The starting design was a 67-residue minibinder directed at PraB, the protein activator of alkane oxidation from Curvibacter sp.

Target sequence, possibly one domain of the protein: MKKVLATLALSASSLAMAAGVYDGIYSNQNIANEYLSVHTSGSRMIVTEYTAATSNGTVYFSSPIGTVRPPAVPVWQLFSGTLVGSTVSLTGQYPFNACDVGLTVNFTTTGLTLSFTGAVNNTIGNSTGVSCSSLPSLVGTQSYLKIF

Starting binder sequence: MTKEEMLLKFAVGSYHDNKKYYKNNPKIQKMVDEVKHLLLQSYAEASGISLEEALEKFKERLEEKER

Predicted complex (target, then binder):
């Protein structure tokens, strides 16, 4: 009997680096010009947020994800967490203040919902003097559609 | 915008800005590199090209952005 199963096992090992079931690009349905890219690396999920600039936007360097005020320059943010079932608790750090930001994401069949869970000061340089607990939740729960 | 175009845009934009913003944070620098790699793998798969070709496209767009 041939060892076809051994060949399939090796192929499965190669595919262990394949995309996760939720990987893709999501479009915020509440706020135009904001997108998420979701990627899985082993048990860790990494999320990149992109907010496109507008010609009459405002420069914001400390806004949480899902802000309703469009920026004057593109905004890119990184978040990571561990997927448990269809839920991930993400953390990220704003680039211009020393705030750790928490988000909760629930994946659905067509997209995801995202909620801001809070911000706390971290130990890496808060040179702005802004208290992270004073950063308001600027928006409620956001809904995203998986577009790719 | 196509899936491929968005994936490349994310790889280039995220890398360009976050390498600058977090230049003094080695933990986040490592994640920026990891995200670039993951996005380019997805871009290559979506485009039907090799990762080597995807890296060439990435370098071209990064150079354009840095002008």

The binder laid two helices against a surface made largely of strands. On the first helix, Phe10 sat among the target's Tyr35, Ser37, Thr48, Tyr50 and Trp76, while Ser14 and Asp17 also rested on that tryptophan. Farther along, Tyr21 and Tyr22 met the region around target Pro95. On the second helix, Glu34 formed a salt bridge with target Arg44, and Leu38 and Leu39 lay against target His39.

All structures and outcomes here are computed predictions, untested in the laboratory. Each variant was built on the running best, initially the starting design, and compared with it.

## Variant 1: position 28

The predicted effect of methionine in place of Ile28 on binding was favorable. On the second helix, isoleucine had touched target Gln93, and methionine kept that contact, with target Leu78 also within reach. Its longer, flexible side chain may have fitted this surface more easily, although neighboring contacts shifted too, and binder Ser42 gained a hydrogen bond to target His39. This variant became the running best.

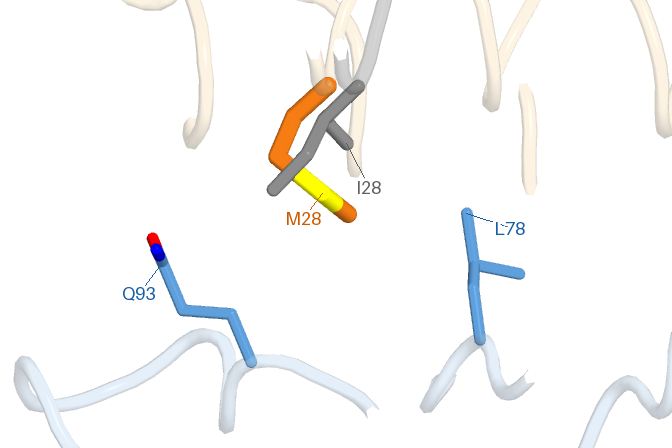
Methionine in place of Ile28 near target Leu78 and Gln93, with the old side chain gray, the new one orange and target residues blue. Here and below, any dashes link polar atoms that lie close in one sampled model; some don't hold up in repeat predictions, and the text doesn't count them.

## Variant 2: position 22

With valine in place of Tyr22, recognition of the target was expected to continue essentially unaltered. Tyrosine had hydrogen-bonded to the backbone of target Gln93 and leaned on target Pro95, whereas valine made no lasting contact. A visible hydrogen bond can evidently contribute little, perhaps because water is an equally good partner. Tyr22 stayed.

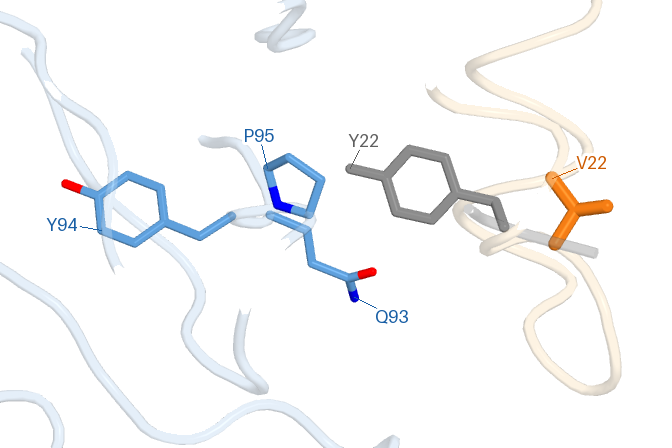
Valine in place of Tyr22, with target Gln93, Tyr94 and Pro95.

## Variant 3: position 21

When isoleucine was introduced in place of Tyr21, predicted binding stayed about the same. The smaller side chain still touched target Pro95 but no longer reached target Phe96, suggesting that the aromatic ring was dispensable. The running best was unchanged.

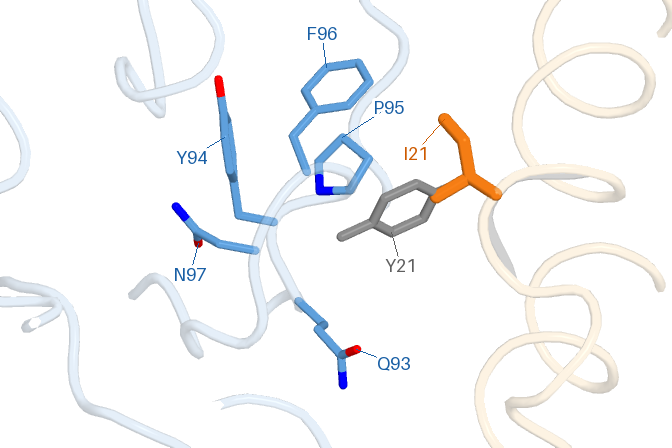
Isoleucine in place of Tyr21, with target Pro95 and Phe96.

## Variant 4: positions 7 and 17

Arginine in place of Leu7, together with asparagine in place of Asp17, had an unfavorable effect on modelled binding. Arginine only grazed target Ile25, on which leucine had rested. Asparagine stayed against target Trp76 but lacked aspartate's hydrogen bond to it. Either mutation could have been responsible, and both were dropped.

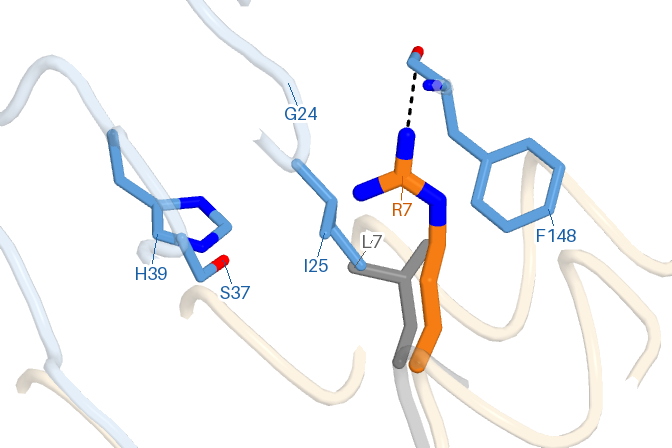
Arginine in place of Leu7, with target Gly24, Ile25 and Phe148.

## Variant 5: position 13

With leucine in place of Gly13, recognition was predicted to deteriorate sharply. Glycine, on the first helix, had scarcely met target Trp76, while leucine pressed against it. More contact is not always useful: the absence of a side chain probably let the helix lie close to the bulky ring. Gly13 was retained.

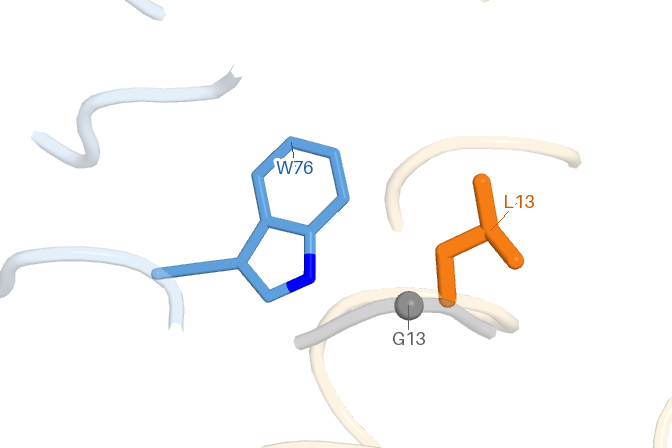
Leucine in place of Gly13, beside target Trp76.

## Variant 6: positions 10 and 14

When methionine went in place of Phe10 and glycine in place of Ser14, computed binding weakened greatly. Methionine touched the target's Ile25 and Tyr50 but gave up its Tyr35, Ser37 and Trp76. Glycine also largely lost hold of that tryptophan. Removing a ring from an aromatic patch and putting a flexible glycine in a helix could each have been costly. Neither was kept.

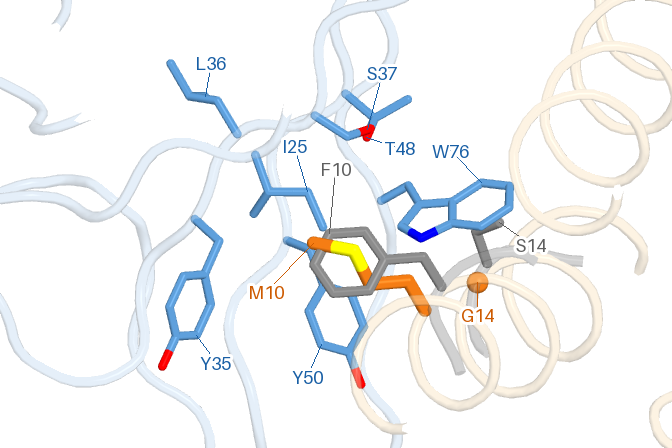
Methionine in place of Phe10 and glycine in place of Ser14, with target Ile25, Tyr35, Ser37, Tyr50 and Trp76.

## Variant 7: position 7

The predicted effect of phenylalanine in place of Leu7 was essentially null. Both hydrophobic side chains rested on target Ile25, and the larger one found no further partner. Leu7 remained.

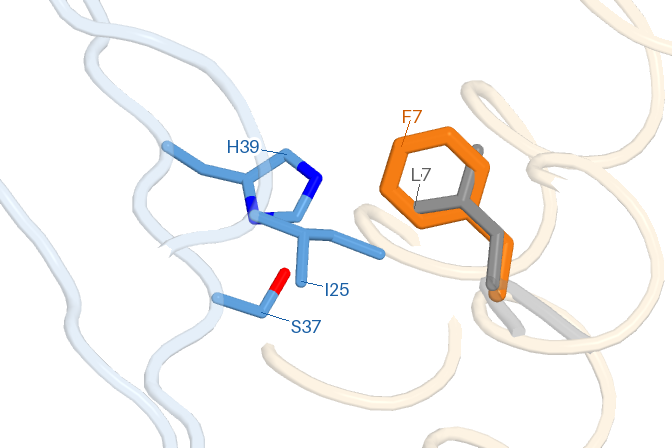
Phenylalanine in place of Leu7, with target Ile25, Ser37 and His39.

## Variant 8: positions 7 and 21

With lysine in place of both Leu7 and Tyr21, modelled recognition continued much as before. Lys7 only brushed target Ile25. Lys21 kept target Pro95, lost target Phe96 and hydrogen-bonded to the backbone of target Trp76. Unless opposing effects cancelled, both positions tolerated a charge, so charge at position 7 seems an incomplete explanation for variant 4. The pair was not adopted.

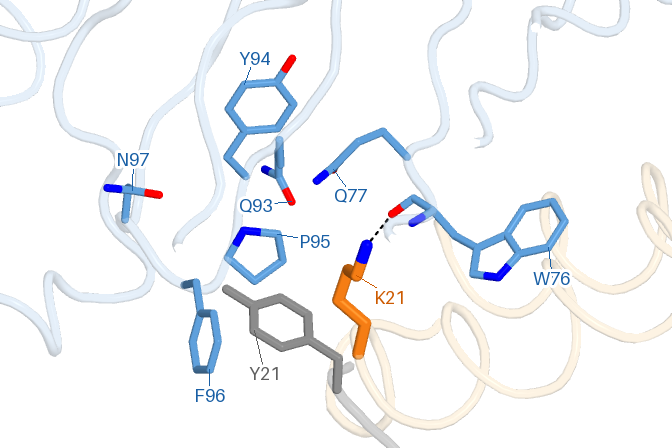
Lysine in place of Tyr21, with target Trp76, Pro95 and Phe96.

## Variant 9: position 17

When glutamate was put in place of Asp17, binding was expected to stay about the same. The longer acid still lay on target Trp76 but lost the hydrogen bond, which therefore seemed to matter little. Asp17 was kept.

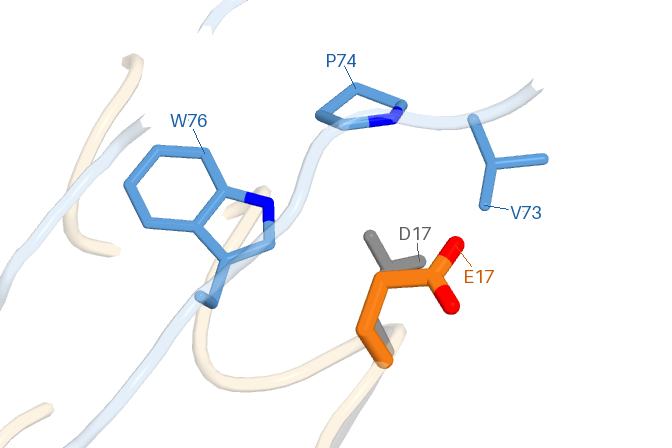
Glutamate in place of Asp17, with target Val73, Pro74 and Trp76.

## Variant 10: positions 7 and 42

Proline in place of Leu7, combined with methionine in place of Ser42, was unfavorable for predicted binding. Proline kept target Ile25 and added target Phe148. Methionine traded serine's hydrogen bond to target His39 for packing against the target's Gly24, Ile25, His39 and Phe148. Helix strain from proline or the lost bond may have outweighed these gains. Both mutations were discarded.

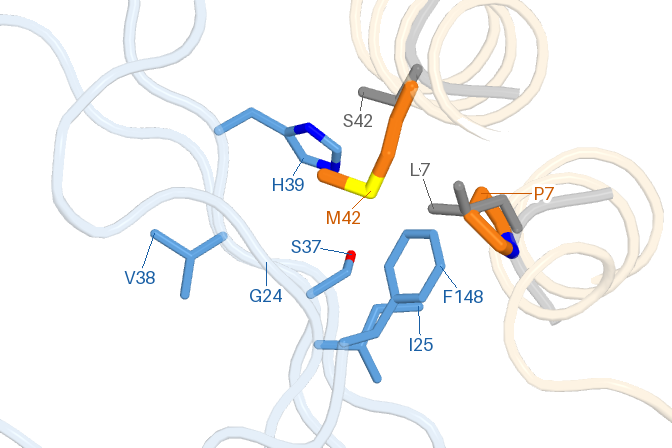
Methionine in place of Ser42 and proline in place of Leu7, with target Gly24, Ile25, His39 and Phe148.

## Variant 11: position 34

With methionine in place of Glu34, computed recognition deteriorated severely. Methionine preserved the contact with target Ile46 but, being uncharged, could not form the salt bridge to target Arg44. Since this mutation came alone, it was good evidence that the charge pair mattered. Glu34 stayed.

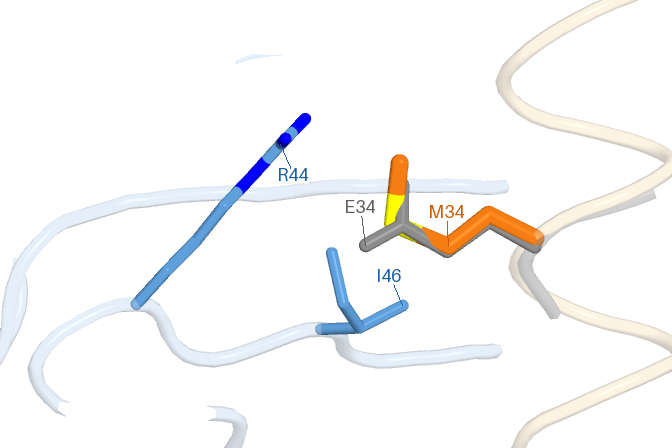
Methionine in place of Glu34, with target Arg44 and Ile46.

## Variant 12: position 14

When tyrosine was introduced in place of Ser14, binding was predicted to weaken greatly. Serine had touched only target Trp76, while tyrosine also reached target Thr48 and Leu78. Farther away, binder Tyr21 lost target Phe96 and binder Asn25 lost its hydrogen bond to target Gln93, as though the ring had nudged the helix out of position. Ser14 was retained.

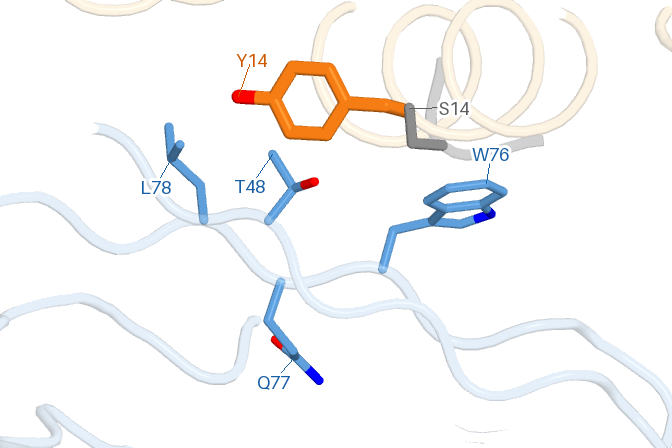
Tyrosine in place of Ser14, with target Thr48, Trp76 and Leu78.

## Variant 13: positions 14 and 38

The modelled effect of valine in place of Ser14 and isoleucine in place of Leu38 was strongly unfavorable. Valine added target Thr48 to the contact with target Trp76, while isoleucine kept target His39 but lost target Ile46. Both residues branch close to the backbone, which can be awkward in a closely packed helix, but their effects could not be separated. Neither was carried forward.

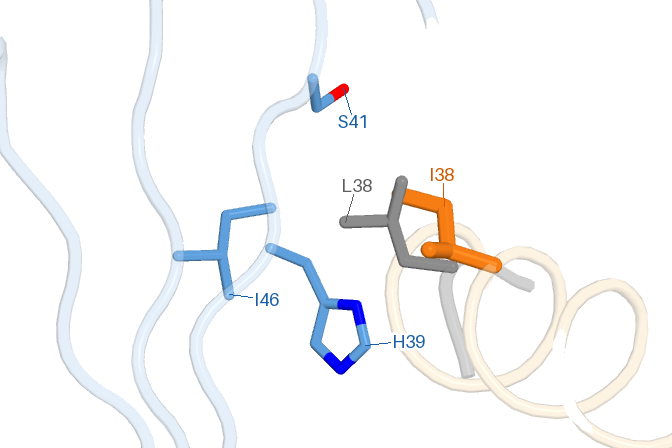
Isoleucine in place of Leu38, with target His39, Ser41 and Ile46.

## Variant 14: positions 21 and 35

With threonine in place of Tyr21 and alanine in place of Val35, recognition was predicted to improve. Threonine held target Pro95 without reaching target Phe96, and alanine, like valine, touched target Leu78. The binder's Asn18 and Val32 now met that leucine too, so the smaller side chains may have let the helices settle around it. Neither mutation was tried alone, and the pair entered the new running best together.

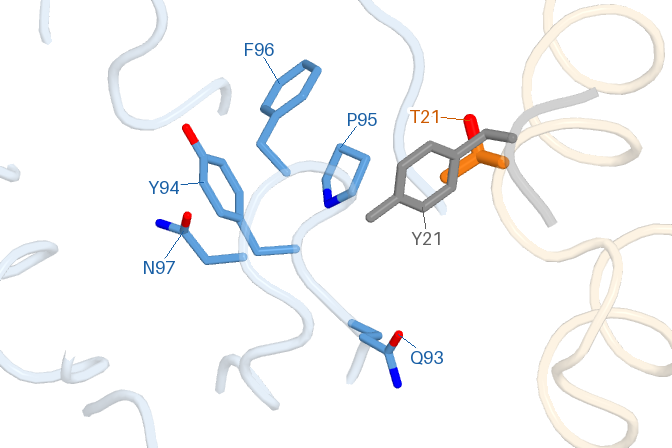
Threonine in place of Tyr21, with target Pro95 and Phe96.

## Variant 15: position 17

When serine went in place of Asp17, predicted binding stayed about the same. In the new running best, aspartate already lacked its hydrogen bond to target Trp76, and serine simply took over the packing. The negative charge appeared unnecessary, but the mutation was not adopted.

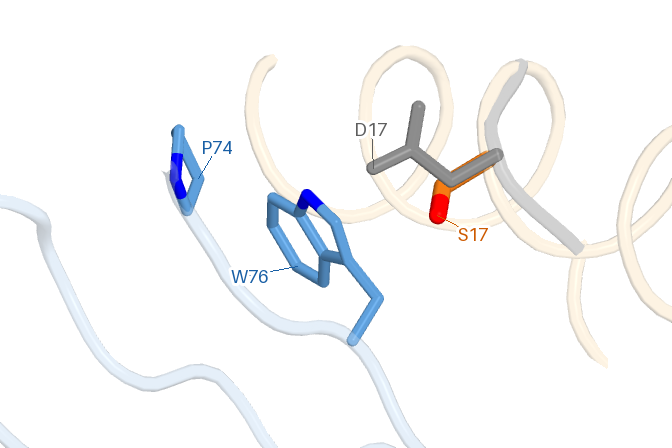
Serine in place of Asp17, with target Pro74 and Trp76.

## Variant 16: positions 3 and 17

Tyrosine in place of Lys3, along with valine in place of Asp17, had no clear effect on computed binding. Near the binder's amino terminus, tyrosine kept target Phe148 and gained target Ile25, but binder Leu7 lost that isoleucine, so the exchange may have been even. Valine rested on target Trp76 as aspartate had. The running best stood.

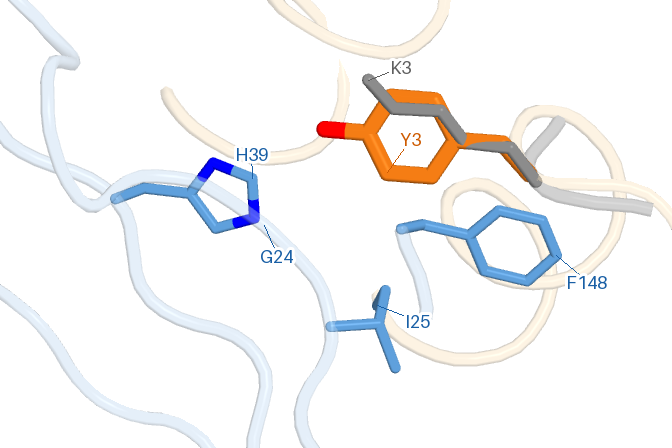
Tyrosine in place of Lys3, with target Ile25 and Phe148.

## Variant 17: positions 14 and 32

With phenylalanine in place of Ser14 and asparagine in place of Val32, recognition was expected to deteriorate sharply. Phenylalanine spread across the target's Thr48, Trp76 and Leu78, as tyrosine had, again suggesting crowding. Polar asparagine largely gave up valine's hydrophobic contact with target Leu78 and may have added to the loss. Both were dropped.

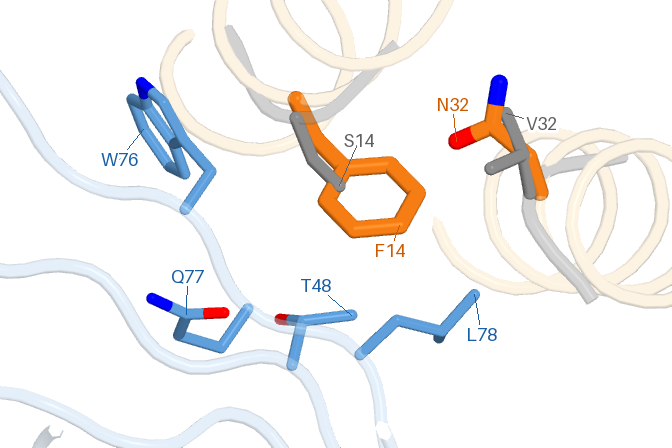
Phenylalanine in place of Ser14 and asparagine in place of Val32, with target Thr48, Trp76 and Leu78.

## Variant 18: position 10

When tryptophan was introduced in place of Phe10, modelled binding weakened greatly. It kept most of phenylalanine's partners, exchanging target Thr48 for target Ile25. However, binder Met6 lost target Tyr35 and binder Lys9 lost target Tyr50, suggesting that the larger ring disturbed a snug fit. Phe10 remained.

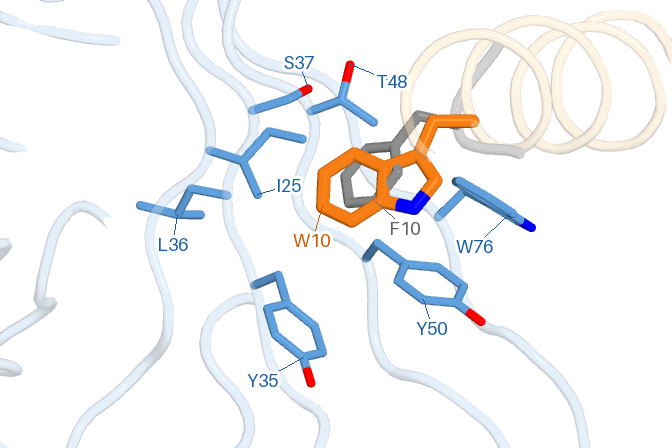
Tryptophan in place of Phe10, with target Ile25, Tyr35, Thr48, Tyr50 and Trp76.

## Variant 19: positions 9 and 31

The predicted effect of phenylalanine in place of Lys9 and leucine in place of Met31 was about null. Phenylalanine kept target Tyr50 and added target Trp76. Leucine kept target Leu78 and Ser80 while swapping target Phe79 for target Ile46. The contacts did not reveal why the added aromatic packing brought no net gain, and neither mutation was kept.

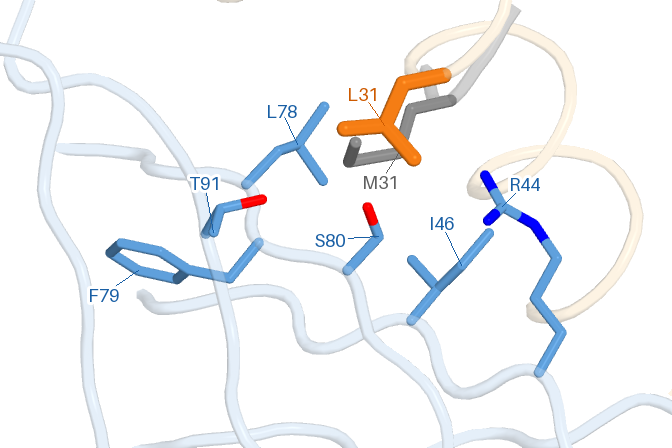
Leucine in place of Met31, with target Ile46, Leu78, Phe79 and Ser80.

## The final design and what the target wanted

The best design overall was variant 14, carrying threonine in place of Tyr21, methionine in place of Ile28 and alanine in place of Val35. Its predicted binding was far better than that of the starting design, and its interface was modelled with confidence.

Final binder sequence: MTKEEMLLKFAVGSYHDNKKTYKNNPKMQKMVDEAKHLLLQSYAEASGISLEEALEKFKERLEEKER

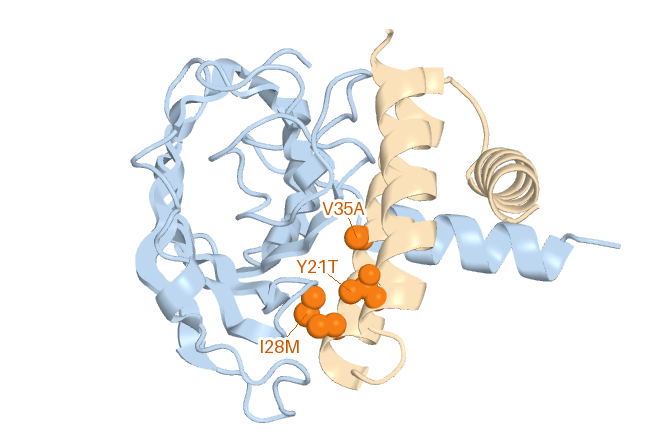
The final complex, with the target pale blue, the binder pale orange and side chains that differ from the start as orange spheres.

The predictions favored a binder anchored by phenylalanine at position 10, among the target's Tyr35, Tyr50 and Trp76, and by glutamate at position 34, opposite target Arg44. Beside target Trp76, they favored glycine at binder position 13 and serine at 14. Every replacement of that serine fared far worse, although only tyrosine was tried alone.

Near the target's Leu78, Gln93 and Pro95, the predictions favored flexible methionine at binder position 28 and the smaller pairing of threonine at 21 with alanine at 35. Binder positions 17 and 22 looked forgiving, as did 3, 9 and 31 in paired mutations, and position 7 accepted phenylalanine or lysine. The predictions argued most clearly against enlarging binder residues 10, 13 or 14 and against removing the charge at 34: this surface appeared to reward a close fit more than added bulk.